# A nanobody at the helix and strand of a DUF4160 protein

The starting design is a 116-residue nanobody modelled against a bacterial DUF4160 domain-containing protein. Structures and outcomes here all come from computer prediction, and none has been checked by experiment.

Target: MPTVLREKGYRFFFFSLDWQEPIHIHIERGDSYAKFWLNPISLARSKGFKSFELNEIYSIIESNQKLFEEKWHEHFSNKG

Starting nanobody: EVQLVESGGGLVQAGGSLGLSCSASGLLVILYDTGWYRQAPGKQREFVARIRNNGAINYADTVKGRFTISRDNAKNTVYLQMNSLKPEDTAVYYCSSQLPDGEEYWGQGTLVTVSS

Co-folded model of the target and the binder:
């Protein structure tokens, strides 16, 4: 489960077995969890995060969308 | 603090049209499934229309073809255009934004009265 980015206590990461799903990113902080699709950016799942935290996570994803897409392709292409 | 504020309700003759707005603050409507529900006096609250965060739209059978839901992400607002209104559409209309895992926010409601 490689970490792609840590920011404001959030951990942004991929699961190793996600290669057949549309491009996405997982987020955790403490006991809270979220999953976002990346193209287009949309919330797939959320547990425990408050609205201001989801707003913050959304902003971080927008700012780093290119990085996350590049890391996704690097991670799953190299498993070929 | 999350707040949903409905507007646009009023009195209209049968066959007429009204547009409702739901303005959100404290949450981003692009992240939520946002929809409209209505409650007539003495009845249970019922689903009307929903636009999901991914853009998918659902309508109750009783309003299909007459009502249109839409979203403006820049204005953080969800709309319900109601055409061909009937007396049975009379209700208080509520806006609600929901997360996939069940957290919900509700507006105060706006009254729509359709006279014959």
């Amino acid at each position: 489960m490689p970490t792609v980015l840590r920011e404001k206590g959030y951990r942004f990461f991929f699961f190793s077995l996600d290669w057949q799903e549309p491009i996405h990113i997982h987020i955790e902080r403490g006991d809270s969890y979220a999953k976002f699709w990346l193209n287009p950016i949309s919330l797939a799942r959320s547990k425990g995060f408050k609205s201001f935290e989801l707003n913050e996570i959304y902003s971080i994803i927008e700012s780093n969308q290119k990085l996350f897409e590049e890391k996704w392709h690097e991670h799953f292409s190299n498993k070929g | 603090e999350v707040q949903l504020v409905e507007s646009g309700g009023g009195l209209v003759q049968a066959g007429g049209s009204l547009g409702l707005s739901c303005s959100a603050s404290g949450l981003l409507v692009i992240l939520y499934d946002t929809g409209w529900y209505r409650q007539a006096p003495g009845k249970q609250r019922e689903f009307v229309a929903r636009i999901r965060n991914n853009g998918a739209i659902n309508y109750a059978d009783t309003v299909k073809g007459r009502f249109t839901i839409s979203r403006d992400n820049a204005k953080n607002t969800v709309y319900l255009q109601m055409n061909s209104l009937k007396p049975e559409d009379t209700a208080v209309y509520y806006c609600s934004s929901q997360l996939p895992d069940g957290e919900e926010y509700w507006g105060q409601g706006t009254l729509v009265t359709v006279s014959s």

Numbering runs sequentially along each chain, without an antibody numbering scheme. The nanobody sits where a target helix, carrying S51, L54, N55 and Y58, meets the strands carrying F36 and L43.

Its CDR1 loop makes most of the contacts. The backbone of G26 hydrogen-bonds to the target's S51 and N55, while L28, I30 and L31 gather around the target's Y58. In CDR2, N53 hydrogen-bonds to the backbone of target L43, and in CDR3, L99 rests on target L54. Every edit is to the nanobody, and each candidate is built from the best design so far and compared with it.

## CDR1 along the helix

The first candidate is L31S/P100L. L31 nestles among the target's F36, L43, L54 and Y58, while P100 has no steady contact. The pair comes out far behind in the prediction, with no reliable placement on the target. A small polar serine probably fills that greasy pocket poorly, though either edit could be responsible.

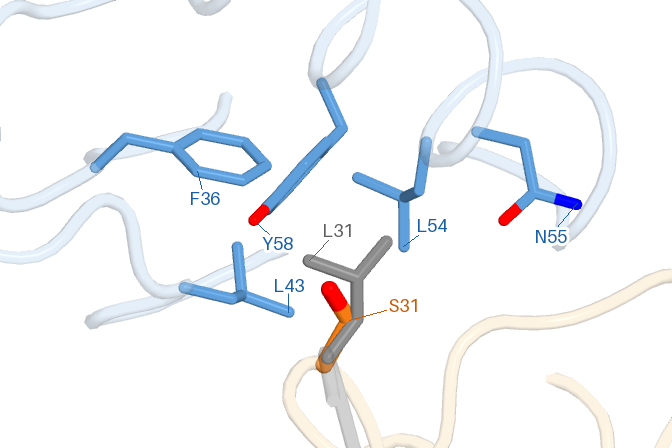
L31S beside target F36, L43, L54, N55 and Y58, with the old side chain gray, the new one orange and the target's residues blue. In every panel, a dashed line is a polar contact in that particular model; the discussion ignores those that don't recur across predictions.

G26N/Y32A changes the glycine bonded to target S51 and N55, and a tyrosine that only grazes S51 and L54. This candidate comes out ahead and becomes the best design so far. N26 keeps the backbone bonds, and A32 makes no lasting contact. Nearby, L27 now rests on target S51, L28 gains a backbone hydrogen bond to N55, and L31 reaches N55 too. The loop seems to settle closer to the helix, but the credit cannot be divided between the edits.

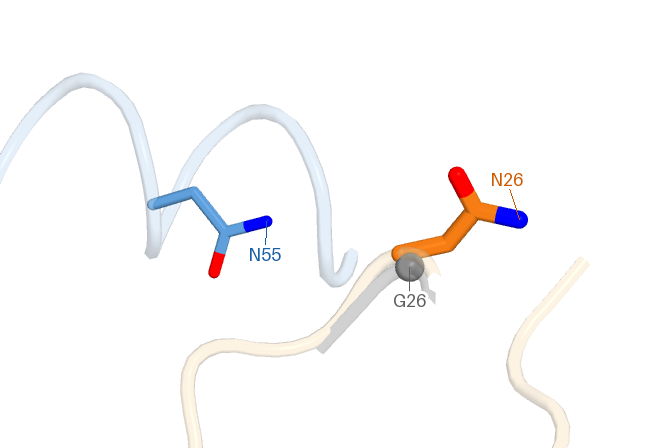
G26N beside target N55.

In I30M/Q98R, the isoleucine lies against target Y58 and the glutamine has no steady partner. The prediction puts it behind. M30 still meets Y58 and R98 finds no partner, but N26 and L31 both lose their contact with target N55, suggesting a small shift of the loop.

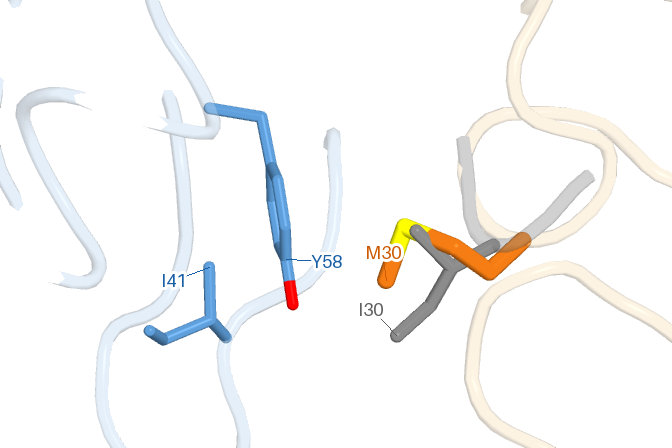
I30M with target I41 and Y58.

## The edge of the strand

I30M/P100Y pairs the same edit beside target Y58 with one at P100, which in the best design so far lies on target L43 and A44. It falls far behind, and no dependable pose emerges. Since methionine kept a pose in the previous candidate, suspicion falls on exchanging the compact, rigid proline for a bulky tyrosine.

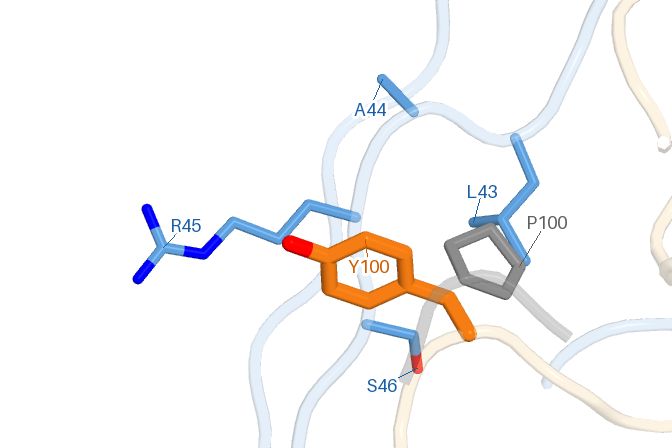
P100Y near target L43, A44, R45 and S46.

N53K replaces the asparagine that hydrogen-bonds to the backbone of target L43. On its own, this edit comes out far behind. The lysine leans on L43, but the bond is gone. A short amide probably suits the exposed strand edge better than a long, charged chain.

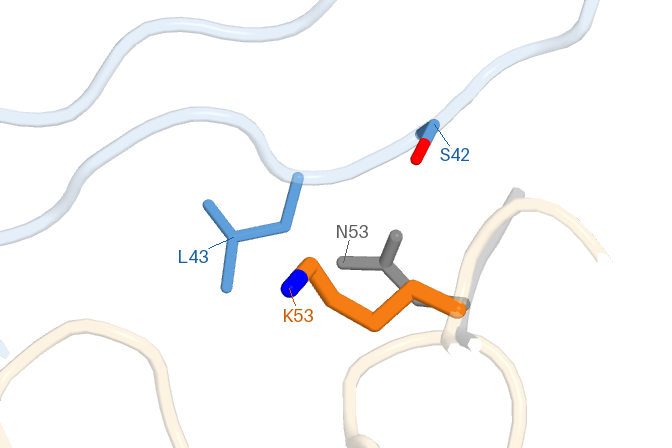
N53K next to target S42 and L43.

D101G removes a side chain that only brushes target S46. The candidate comes out behind. Glycine brushes S46 too, but P100 loses target A44 and L27 loses target S51. Added flexibility may unsettle CDR3 and, with it, the way the whole nanobody sits.

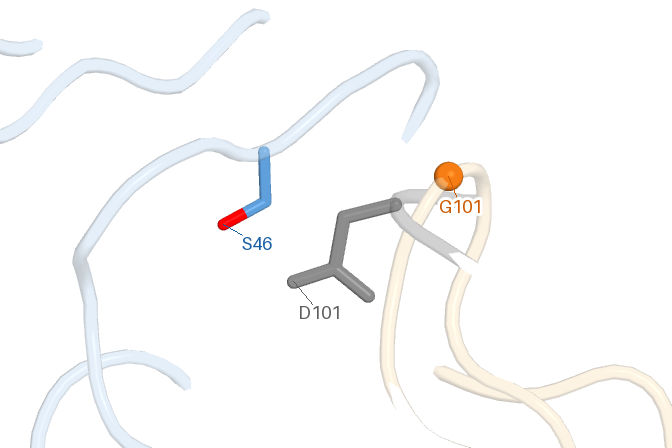
D101G near target S46.

## Around Y58 and the neighbouring strand

N26L/L31S alters the residue bonded to target S51 and N55, along with the pocket leucine. In the prediction it lands far behind, without a trustworthy pose. The serine at 31 is again a plausible cause, though L26 may contribute.

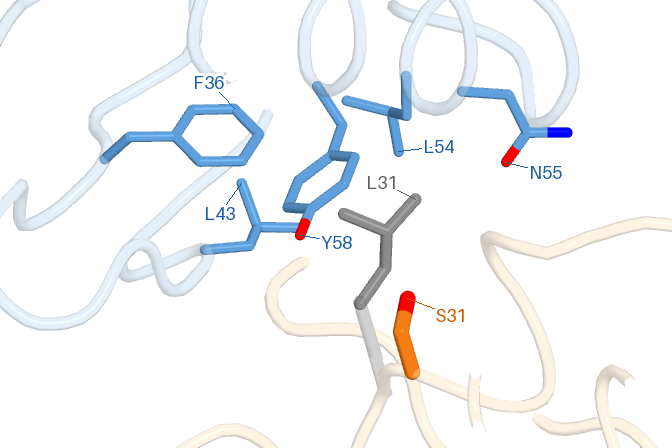
L31S laid onto the earlier design's pose, with target F36, L43, L54, N55 and Y58.

L28F enlarges a residue that lies on target N55 and Y58 and bonds to N55 through its backbone. It comes out ahead and is carried forward in the best design so far. The phenylalanine keeps the same partners, so the likely gain is in fit: a flat ring can cover more of the helix surface beside Y58.

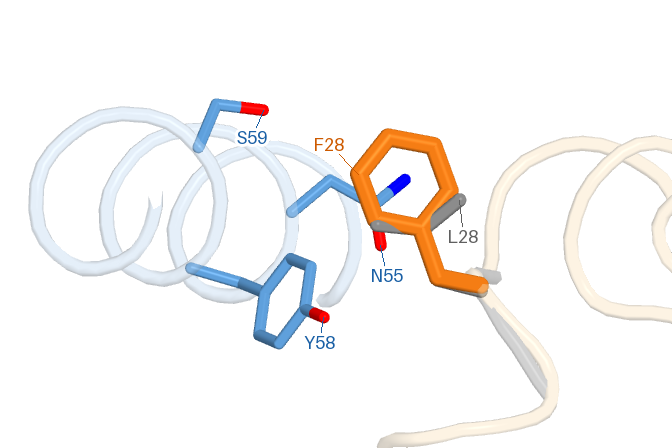
L28F with target N55, Y58 and S59.

L27Y/P100Y puts tyrosines in place of the leucine on target S51 and the proline on L43 and A44. The result is far behind, with no convincing placement. Either ring may be too large for its spot.

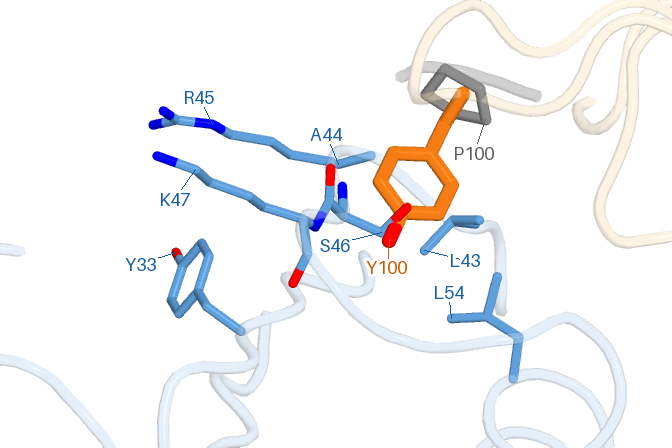
P100Y laid onto the earlier design's pose, near target Y33, L43, A44, R45, S46, K47 and L54.

L31A trims the leucine that touches target F36, L43, L54, N55 and Y58. The prediction leaves it far behind and cannot settle on a pose. Alanine is nonpolar but short, so this lone edit suggests that the pocket needs enough bulk to fill it.

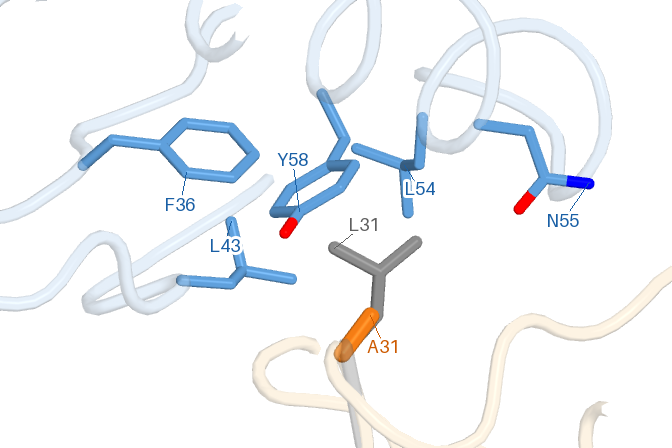
L31A laid onto the earlier design's pose, among target F36, L43, L54, N55 and Y58.

I30V/P100E shortens the contact with target Y58 and replaces the proline on L43 and A44. This pair comes out behind. V30 stays on Y58, while E100 moves to target R45 and hydrogen-bonds to the backbone of S46. The new contacts apparently do not repay the lost proline packing, the smaller valine, or both.

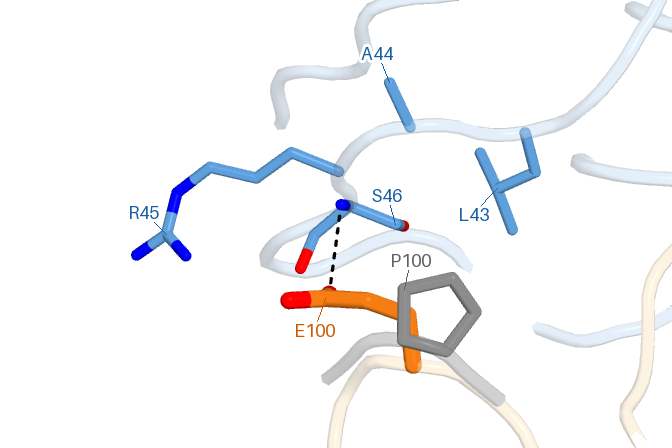
P100E with target L43, A44, R45 and S46.

F28S/D101N changes the ring on target N55 and Y58, and the aspartate skimming S46. It ends up far behind, its placement uncertain. Serine offers little surface to lay against Y58, which is a likely cause, although N101 may share the blame.

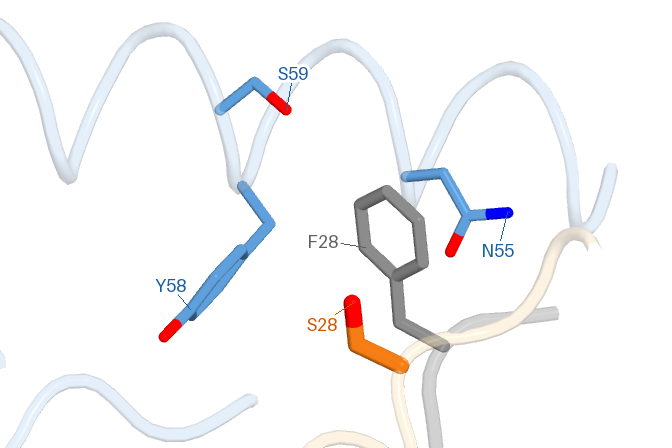
F28S beside target N55, Y58 and S59.

N53T/D101Y edits the asparagine bonded to target L43, plus the same aspartate near S46. The prediction places it behind. T53 only grazes target S42 and L43, and Y101 skims A44, R45 and S46. As with lysine at 53, the hydrogen bond disappears, and these light touches seem a poor substitute.

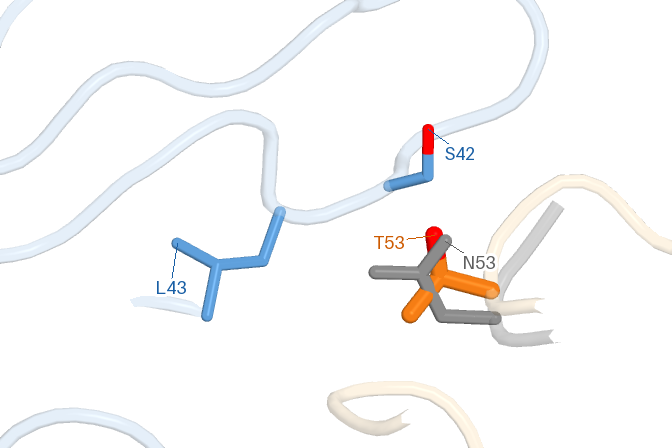
N53T next to target S42 and L43.

## The pocket and its rim

L31K swaps the leucine between target F36, L43, L54 and Y58 for a lysine. It comes out far behind and yields no reliable pose. Lysine has the length that alanine lacks, but burying its charge among hydrophobic side chains is probably costly.

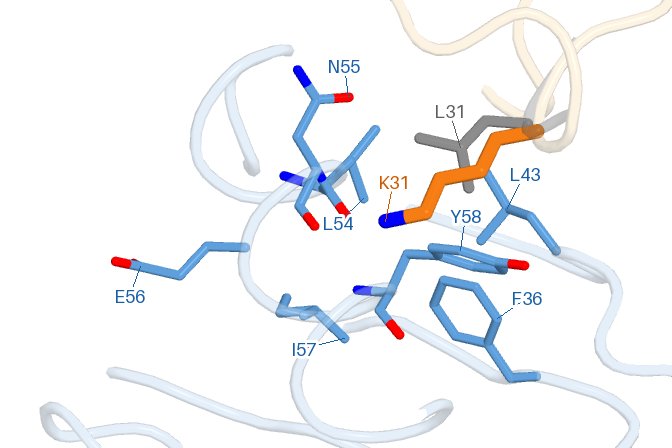
L31K laid onto the earlier design's pose, with target F36, L43, L54, N55, E56, I57 and Y58.

F28Y adds a hydroxyl to the ring on target N55 and Y58. The two come out about level, so phenylalanine stays. Y28 keeps the existing contacts and adds a hydrogen bond to target S59. That bond may do little more than replace bonds to water.

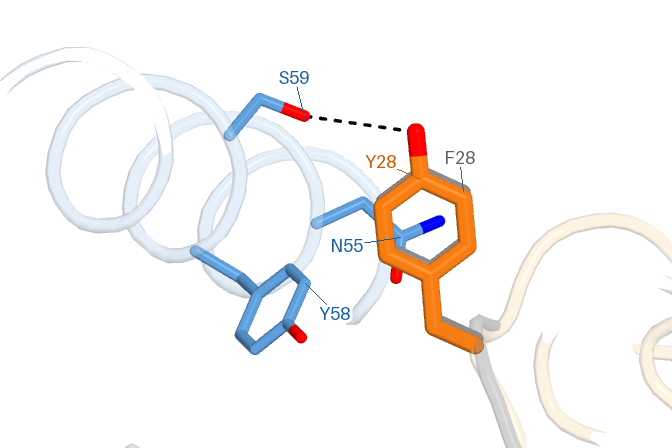
F28Y with target N55, Y58 and S59.

L27I/I30L exchanges isomers at the contacts with target S51 and Y58. The prediction has it far behind. I27 hardly reaches S51, L30 stays on Y58, and N26 loses its backbone bond to N55, although D101 gains a salt bridge to target R45. Side-chain branching seems to matter for seating CDR1, at one position or both.

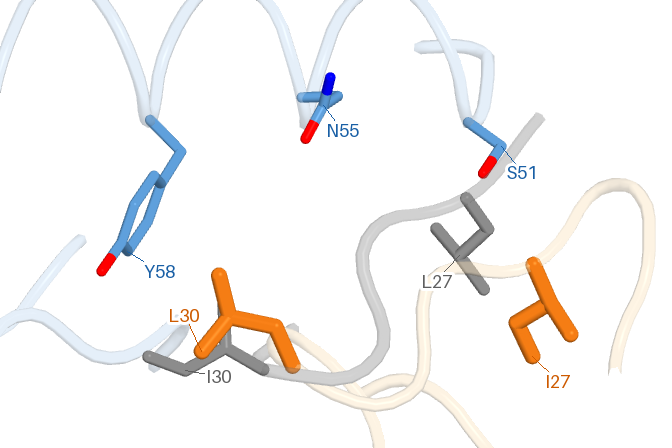
L27I/I30L with target S51, N55 and Y58.

I30Y replaces the isoleucine against target Y58 with an aromatic ring. This candidate trails far behind. The tyrosine still touches Y58, so the contacts do not explain the drop.

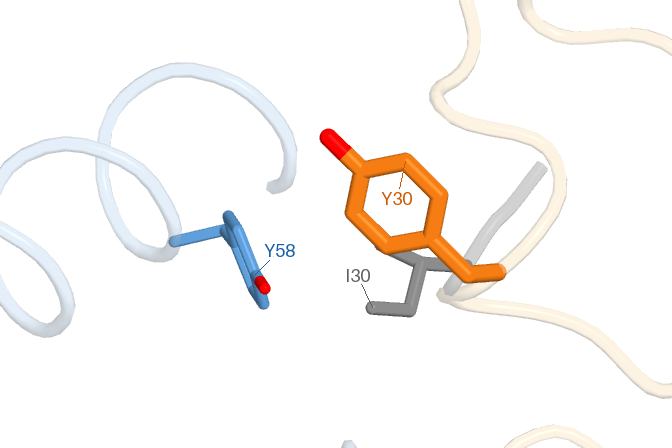
I30Y beside target Y58.

L27H/F28L changes the leucine on target S51 and restores leucine against N55 and Y58. It comes out far behind, lacking a dependable pose. An earlier design differing only at 27 held its pose with L28, which points to the histidine, perhaps too polar or the wrong shape here.

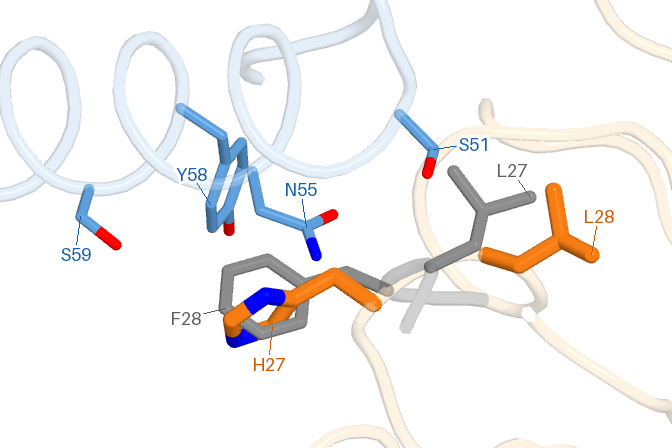
L27H/F28L laid onto the earlier design's pose, with target S51, N55, Y58 and S59.

N26K/L31K puts lysines at the backbone contact with target S51 and N55 and in the hydrophobic pocket. The prediction ranks it far behind and finds no secure placement. L31K alone does the same, so this says little about K26.

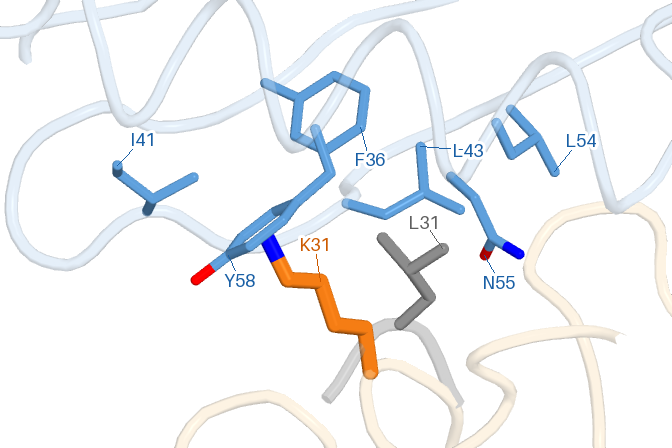
L31K laid onto the earlier design's pose, among target F36, I41, L43, L54, N55 and Y58.

## The whole interface

The best design overall carries G26N/L28F/Y32A. It comes out far ahead of the start in the prediction, and its interface is modelled with confidence.

Final nanobody: EVQLVESGGGLVQAGGSLGLSCSASNLFVILADTGWYRQAPGKQREFVARIRNNGAINYADTVKGRFTISRDNAKNTVYLQMNSLKPEDTAVYYCSSQLPDGEEYWGQGTLVTVSS

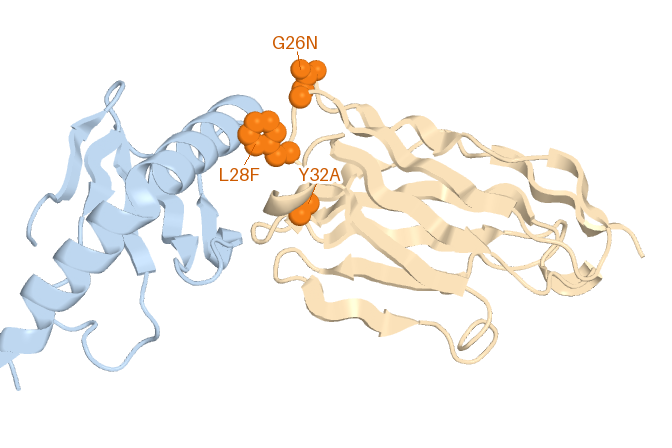
The final complex, with the target pale blue, the nanobody pale orange and the side chains that differ from the start as orange spheres.

The predictions favor a binder that lays CDR1 along the target's helix and fills the pocket lined by F36, L43, L54 and Y58. Leucine at binder position 31 does that job, and small or charged replacements are best avoided. Position 28 favors an aromatic ring against target N55 and Y58, with phenylalanine and tyrosine about equal. Position 30 does best with isoleucine and poorly with tyrosine, and position 27 does best with leucine on target S51. The backbone bonds from 26 and 28 to target N55 are worth preserving, as is the pairing of N26 with A32.

Outside CDR1, the predictions favor N53 for its hydrogen bond to the backbone of target L43, a compact P100 on L43 and A44, and aspartate over glycine at 101. L99 rests on target L54 but is never varied. Extra polar contacts with target R45, S46 or S59 bring no net predicted gain in these candidates, so the hydrophobic fit and the existing backbone bonds come first.